Substitutions in a nanobody directed at archaeal Cas2

The surface that this nanobody covers on its target, an archaeal form of the CRISPR-associated endoribonuclease Cas2, is largely helical and mixes aromatic and aliphatic side chains with polar and charged ones. All structures and effects described here are computed rather than measured, with each effect resting on a model's assessment of the interface it predicts.

The target sequence is MIKLYVVLAYDVQFNRTNIFKTFCRQYLTWVQNSVFEGELKPTQFTILKDTLEDMIIEGENVRIWAIEDKKMLQLTCIGDSTPEKSNFI

The starting nanobody, a VHH of 113 residues, is EVQLVESGGGVVQPGGSLRLSCVASRITLSNNAIAWYRQTPGNQRDWLATIIFGGSPFYADSVKGRFTVSRDNAKNTVYLQMNSLRPEDTALYYCRDKTNDYWGQGTLVTVSS

The predicted pose of the binder on its target:
Amino acid sequence: MIKLYVVLAYDVQFNRTNIFKTFCRQYLTWVQNSVFEGELKPTQFTILKDTLEDMIIEGENVRIWAIEDKKMLQLTCIGDSTPEKSNFI
Amino acid sequence: EVQLVESGGGVVQPGGSLRLSCVASRITLSNNAIAWYRQTPGNQRDWLATIIFGGSPFYADSVKGRFTVSRDNAKNTVYLQMNSLRPEDTALYYCRDKTNDYWGQGTLVTVSS
Repeated sequence: MIKLYVVLAYDVQFNRTNIFKTFCRQYLTWVQNSVFEGELKPTQFTILKDTLEDMIIEGENVRIWAIEDKKMLQLTCIGDSTPEKSNFI
Repeated sequence: EVQLVESGGGVVQPGGSLRLSCVASRITLSNNAIAWYRQTPGNQRDWLATIIFGGSPFYADSVKGRFTVSRDNAKNTVYLQMNSLRPEDTALYYCRDKTNDYWGQGTLVTVSS
């Protein structure tokens, strides 16, 4: 069975971020600041896109990247990706 | 061949309740993403709610807290429970199987004194 590796980022109104986060978590893993990633079947990917299209209002957007072979994607993380606490940031 | 049929529409007073049904033939809805929409004359179709397999339903802000989507797999039926209805809820209501992209014909809801 072929799966897609998906990276998704949304830019929505501040008061609406929780509904998008709750929905996206059902399909993908939260990475940071409105960014999600994970593997999806093609049928799941179609439902994800169609549902986000329903949810979006004027002025909001979603960008989605999908690739069949995860190995072709090179991830580089720079900086502290999981800060616990800092009084100076 | 494949049909989605909405029912349960009618005339109701403001503050009242209605339950709409979406019944499918020739396809099974139990594992599908099903959504409800409504449309008034001269306007685009508005999304209201979606129910997916294994997940919680999602609602548009305009109906959150008043409308509830549920599924009865034994009857191959998805419901839209509409409470605290307002005149602004008057519309033709459609269900859609998003997995297969099938639409029903709609059921009319009129909210008026």

Residues are numbered sequentially along each chain, not by an antibody scheme. In the starting complex, the binder's CDRs and framework both meet the target, with CDR2 facing the target's Phe23, Gln26 and Tyr27 and CDR3 facing its Asp50, Thr51 and Asp54. Each step modifies the best design so far, initially this one, and is compared with it.

The first step gives the T50R/I52G variant, which is predicted to bind the target far worse. In the binder's CDR2, Thr50 only grazes the target's Thr51 and Asp54, while Ile52 packs against its Tyr27. The variant has no reliable pose. Either crowding by arginine or the loss of the isoleucine side chain could be responsible, and the pair is discarded.

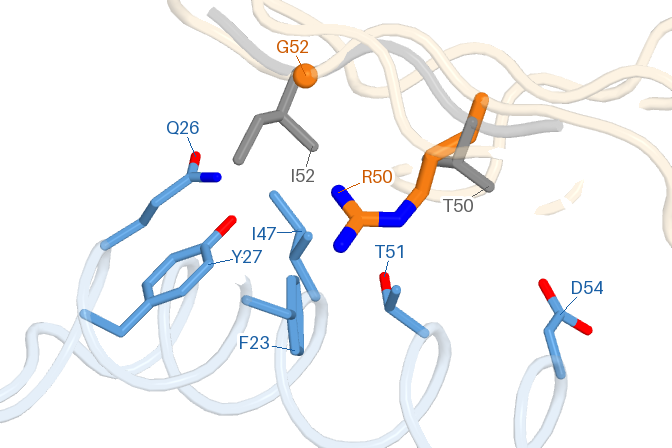
T50R/I52G laid onto the earlier design's pose, with old side chains in gray, new ones in orange and target residues, including Tyr27, Thr51 and Asp54, in blue. Dashes in these pictures mark polar contacts in a single prediction; the text follows the consensus of the predictions, so the two can differ.

The binder with A33L is expected to be a much weaker candidate than the best design so far. Ala33, in CDR1, packs against the target's Ile47, and with leucine the model cannot place the binder with confidence. The methyl group probably fills the available space already, so alanine stays.

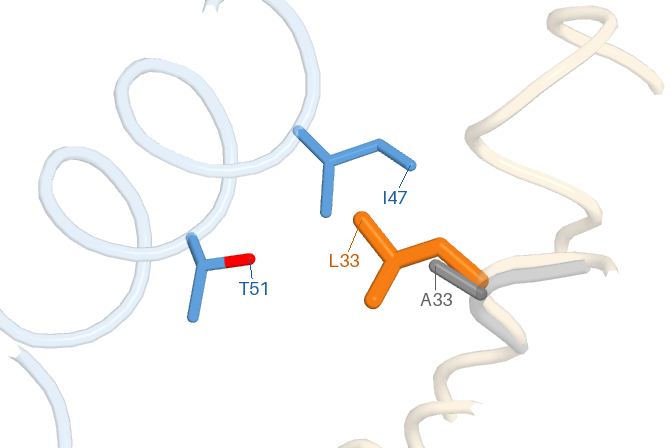
A33L laid onto the earlier design's pose, beside target Ile47 and Thr51.

Once I52A is introduced alone, the nanobody becomes a weaker binder in the prediction. Its pose is again uncertain. Alanine is presumably too short to reproduce the packing of Ile52 on the ring of the target's Tyr27, and isoleucine is retained.

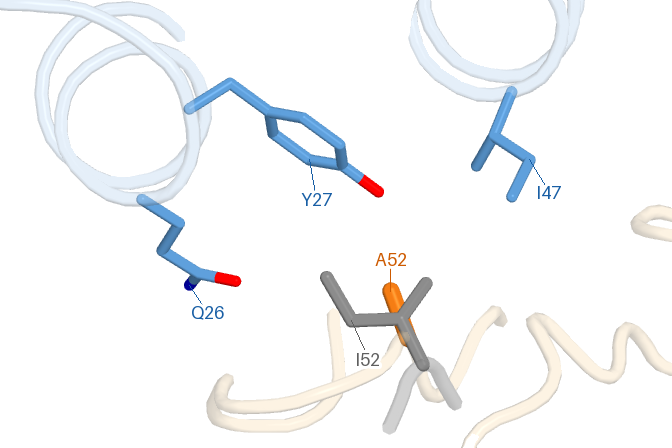
I52A with target Gln26, Tyr27 and Ile47.

Introduced into the best design so far, R96H produces a predicted loss in binding. Arg96, in CDR3, forms a salt bridge with the target's Asp50, whereas the histidine variant yields no dependable complex. Histidine is shorter and mostly uncharged at neutral pH, which likely makes it a poor partner for the carboxylate. Arginine remains.

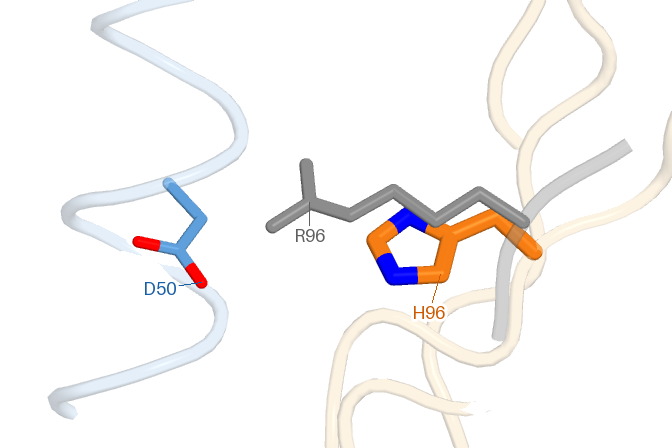
R96H with target Asp50.

The K98E variant is modelled as binding far worse. Lys98, also in CDR3, packs on the target's Asp50, hydrogen bonds to Thr51 and forms a salt bridge with Asp54. No convincing pose survives the charge reversal, plausibly because glutamate is repelled by those aspartates, and the substitution is dropped.

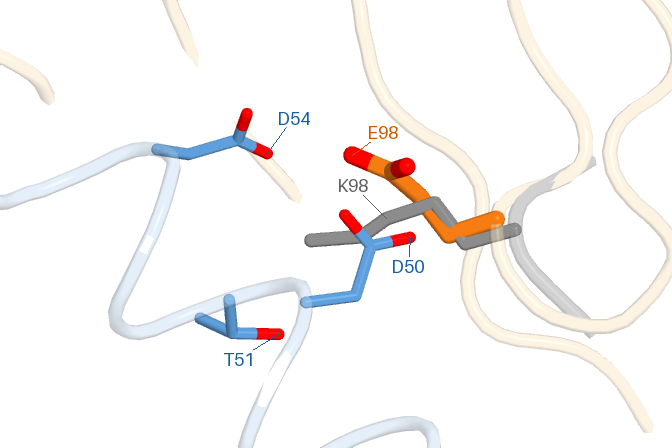
K98E laid onto the earlier design's pose, near target Asp50, Thr51 and Asp54.

With F58W, the binder is a far weaker prospect by prediction. Phe58, in CDR2, lies against the target's Phe23 and Gln26. The tryptophan variant cannot be positioned reliably, suggesting that the larger ring does not fit against this helix. It is not kept.

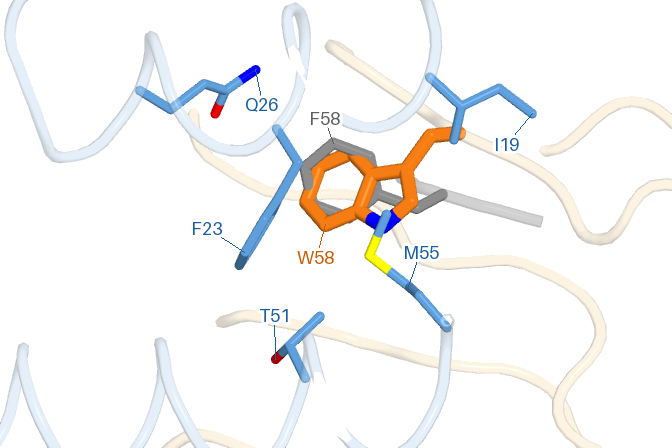
F58W with nearby target residues, including Phe23 and Gln26.

Once N32E is made, the computed binding is neither tighter nor weaker. Neither asparagine nor glutamate at this CDR1 position makes a lasting contact with the target, so the added charge appears to matter little. Asn32 stays.

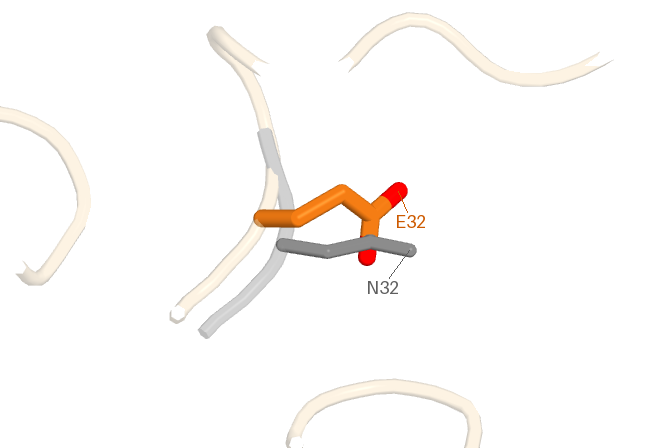
N32E, with no target residue close enough to be drawn.

In the next step, F58L produces a predicted gain in binding. Where phenylalanine packs on the target's Phe23 and Gln26, leucine packs on Ile19 and Phe23. The binder's Ile52 also leaves Tyr27 and now rests on Phe23. Taken with the tryptophan result, this suggests that a smaller aliphatic side chain fits this hydrophobic patch more easily than an aromatic ring. The variant becomes the best design so far.

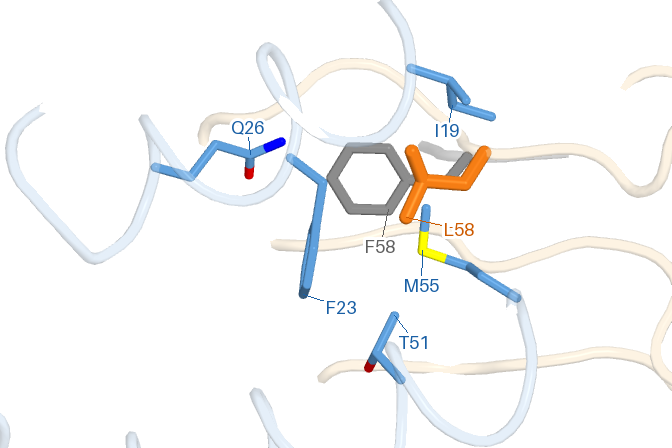
F58L with nearby target residues, including Ile19, Phe23 and Gln26.

The G55F/R96H variant is predicted to bind worse than that design. Gly55, in CDR2, scarcely reaches the target's Gln26, whereas phenylalanine packs on both Gln26 and Tyr27. His96, however, has no steady contact, and the binder's Lys98, which also pairs with the target's Asp50 in the best design so far, loses that salt bridge. Since R96H is unfavorable alone, it is the likelier cause, and the effect of Phe55 remains unknown. Neither is carried forward.

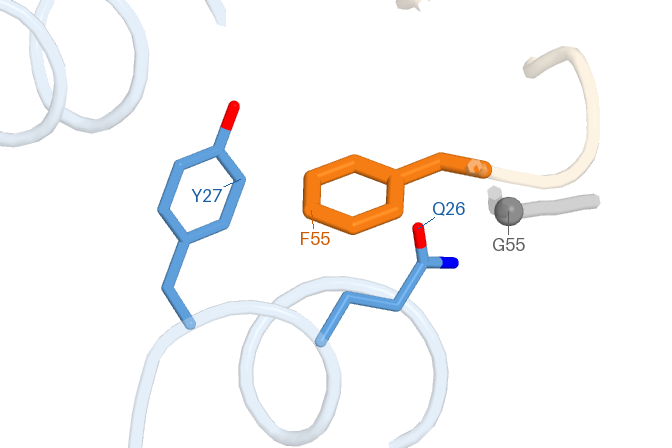
The G55F substitution with target Gln26 and Tyr27.

The binder with T50Y/R96Y is expected to be a weaker candidate. Tyr50 reaches much further than threonine, packing on the target's Phe23 and Thr51 and hydrogen bonding to Tyr27. The binder also gains a backbone hydrogen bond between its Ser56 and the target's Gln26, and its Leu58 meets Thr22, although its Ile52 leaves Phe23. Tyr96 makes no persistent contact. The lost salt bridge to Asp50 may outweigh the additions, but the substitutions cannot be separated, and both are dropped.

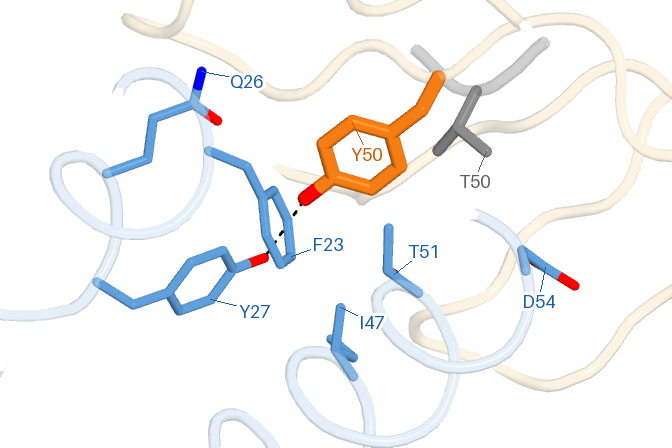
The T50Y substitution with nearby target residues, including Phe23, Tyr27 and Thr51.

Once G55M/K98S is introduced, the nanobody becomes a far weaker binder in the model. No trustworthy pose remains. Gly55 has little contact to lose, while serine has neither the reach nor the charge with which Lys98 engages the target's Asp50 and Asp54. That makes K98S the more plausible cause, without clearing methionine, and the pair is set aside.

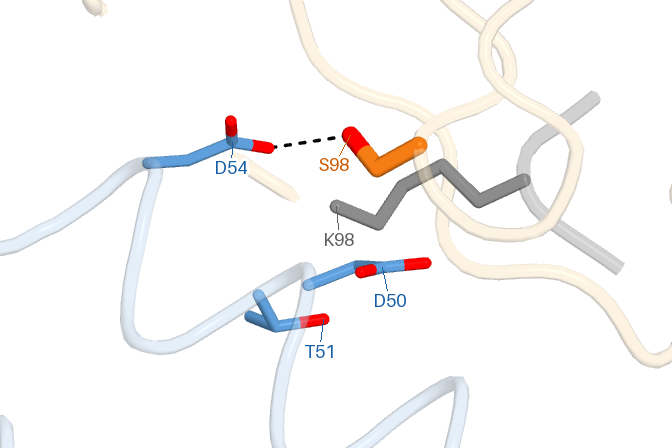
The K98S substitution with target Asp50, Thr51 and Asp54.

Introduced together, F53Y/K98R produces a large predicted loss in binding. Position 53, in CDR2, has no stable target contact with either ring. Arg98 forms salt bridges with the target's Asp50, Glu53 and Asp54 and hydrogen bonds to the Asp50 backbone, but it lacks lysine's contacts with Thr51, and the binder's Arg96 loses its bridge to Asp50. The bulkier guanidinium group may displace its neighbor, in which case positive charge alone is insufficient here, although F53Y could also contribute. Neither is retained.

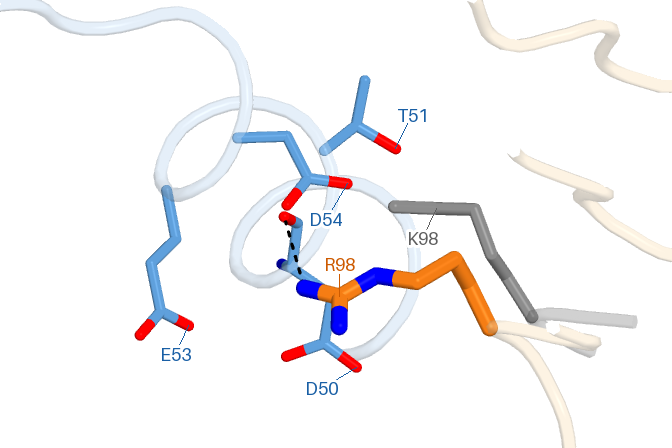
The K98R substitution with target Asp50, Thr51, Glu53 and Asp54.

The I52R variant is predicted to bind far worse. Ile52 packs on the target's Phe23 at this stage, and with arginine the binder's placement becomes uncertain. Together with the glycine and alanine variants, this points to a need for a medium-sized nonpolar side chain against the target's aromatic residues. Isoleucine stays.

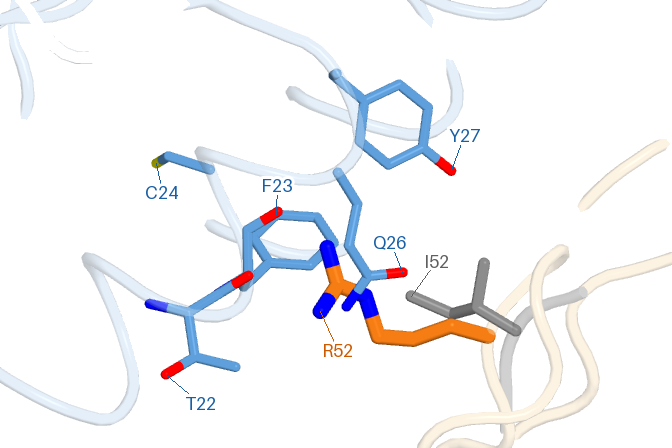
I52R laid onto the earlier design's pose, near target Phe23, Gln26 and Tyr27.

The binder with G55K is computed to be comparable to the best design so far. Unlike glycine, lysine packs on the target's Gln26 and Tyr27 and hydrogen bonds to the Gln26 backbone. The binder's Ser56 gains a backbone hydrogen bond with Gln26 as well, while its Ile52 loses contact with Phe23. These changes may offset one another, and glycine is kept.

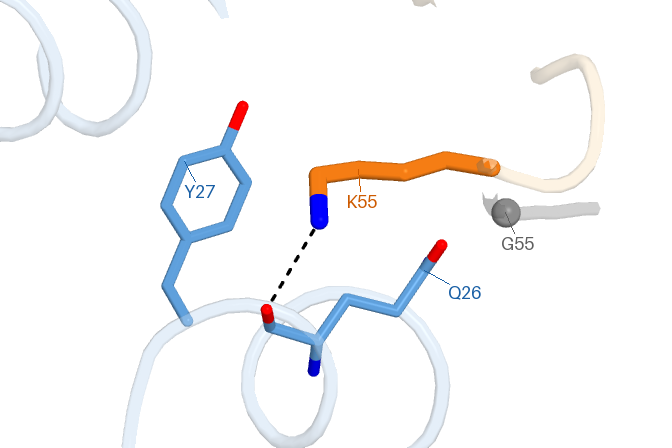
G55K with target Gln26 and Tyr27.

Once G54N is introduced, the nanobody is predicted to become a tighter binder. Gly54, in CDR2, only brushes the target's Gln26, whereas asparagine hydrogen bonds to it, a natural pairing for amides that can both donate and accept. The binder's Phe53 now packs on the target's Tyr27 and its Thr99 on Thr43, while its Ile52 leaves Phe23. The gain may therefore reflect a resettling of the interface as well as the new bond. This variant is now the best design so far.

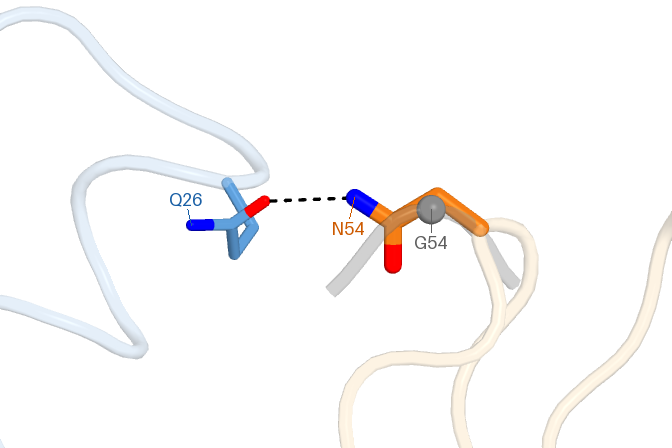
G54N with target Gln26.

Added to that design, L58V/T99E produces a predicted gain in binding. Valine at position 58 packs on the target's Met55, where leucine rests on Phe23. In CDR3, Glu99 keeps threonine's contact with the target's Thr43 and extends to Ile47, apparently contributing length rather than a charge pair. The binder's Thr50 also settles against the target's Thr51. Valine fits the trend toward smaller side chains at position 58, but neither substitution can be credited alone. Both are carried forward.

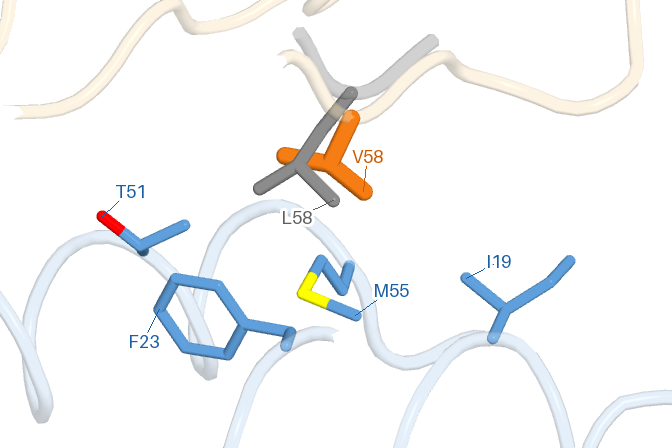
The L58V substitution with nearby target residues, including Phe23 and Met55.

The N32D variant is expected to bind about equally well. Asparagine makes no steady contact, and aspartate only skims the target's Ile47. Elsewhere, the binder's Val58 gains packing on the target's Phe23, while its Phe53 loses packing on Gln26. As with glutamate, the position seems peripheral, and Asn32 remains.

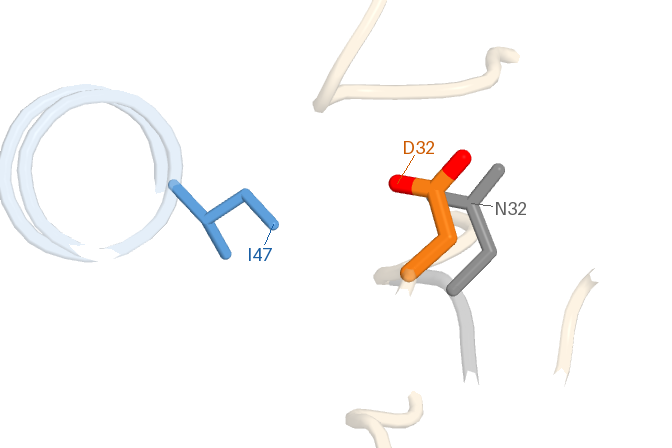
N32D with target Ile47.

With R96M, the binder is a far weaker candidate by prediction. Methionine is long but uncharged and makes no lasting target contact, so the salt bridge from position 96 to the target's Asp50 disappears, as does that from Lys98. The binder's Val58 gains contact with Phe23, and its Phe53 leaves Gln26. This agrees with the histidine and tyrosine variants in implying that Asp50 needs a charged partner here. Arginine is retained.

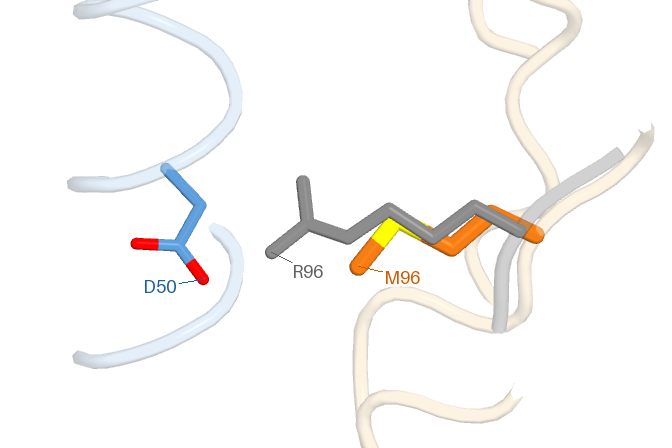
R96M with target Asp50.

Once K98Y is introduced, the modelled binding becomes far weaker. Tyrosine preserves packing on the target's Asp50 and Thr51 and hydrogen bonds to Asp54, but it cannot form lysine's salt bridges. CDR2 is affected too: the binder's Phe53 leaves the target's Gln26 and Tyr27, and its Asn54 loses the bond to Gln26, although Ser56 gains a backbone bond there. Packing without charge appears insufficient, and Lys98 stays.

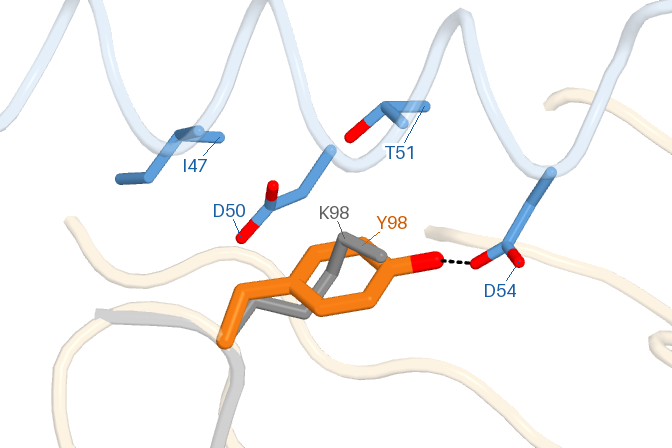
K98Y with target Ile47, Asp50, Thr51 and Asp54.

The best design overall is thus the G54N/F58V/T99E variant of the starting nanobody. It has a confidently modelled interface and is predicted to bind far better than the start.

Its sequence is EVQLVESGGGVVQPGGSLRLSCVASRITLSNNAIAWYRQTPGNQRDWLATIIFNGSPVYADSVKGRFTVSRDNAKNTVYLQMNSLRPEDTALYYCRDKENDYWGQGTLVTVSS

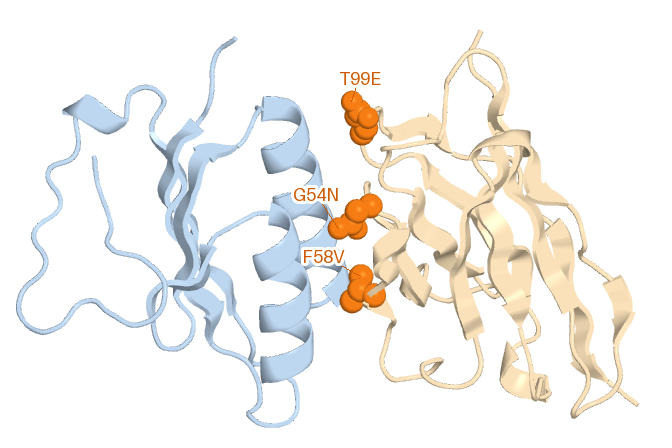
The final complex, with the target in pale blue, the binder in pale orange and the side chains that differ from the start as orange spheres.

On this target, the predictions favor a binder that meets the acidic Asp50 and Asp54 with arginine at position 96 and lysine at position 98. Every variant replacing either fares worse, even the one that keeps the charge at 98. They favor a small side chain, Ala33, against the target's Ile47, and a medium nonpolar one, Ile52, packing with Phe53 against the target's Gln26 and Tyr27. An amide at binder position 54 suits Gln26, and a compact aliphatic residue at 58 suits the patch around Phe23 and Met55. Glu99, against the target's Thr43 and Ile47, is supported only in combination with Val58. The framework completes the interface, with Tyr37 and Trp47 on the target's Asp54, Trp47 also on Met55, and Asp61 paired with Arg16, although these positions are untested.

The predictions argue against added bulk at binder positions 33 and 58, against truncating or charging position 52, and against trading the CDR3 salt bridges for packing elsewhere. An acidic residue at position 32 or a lysine at 55 brings no expected benefit.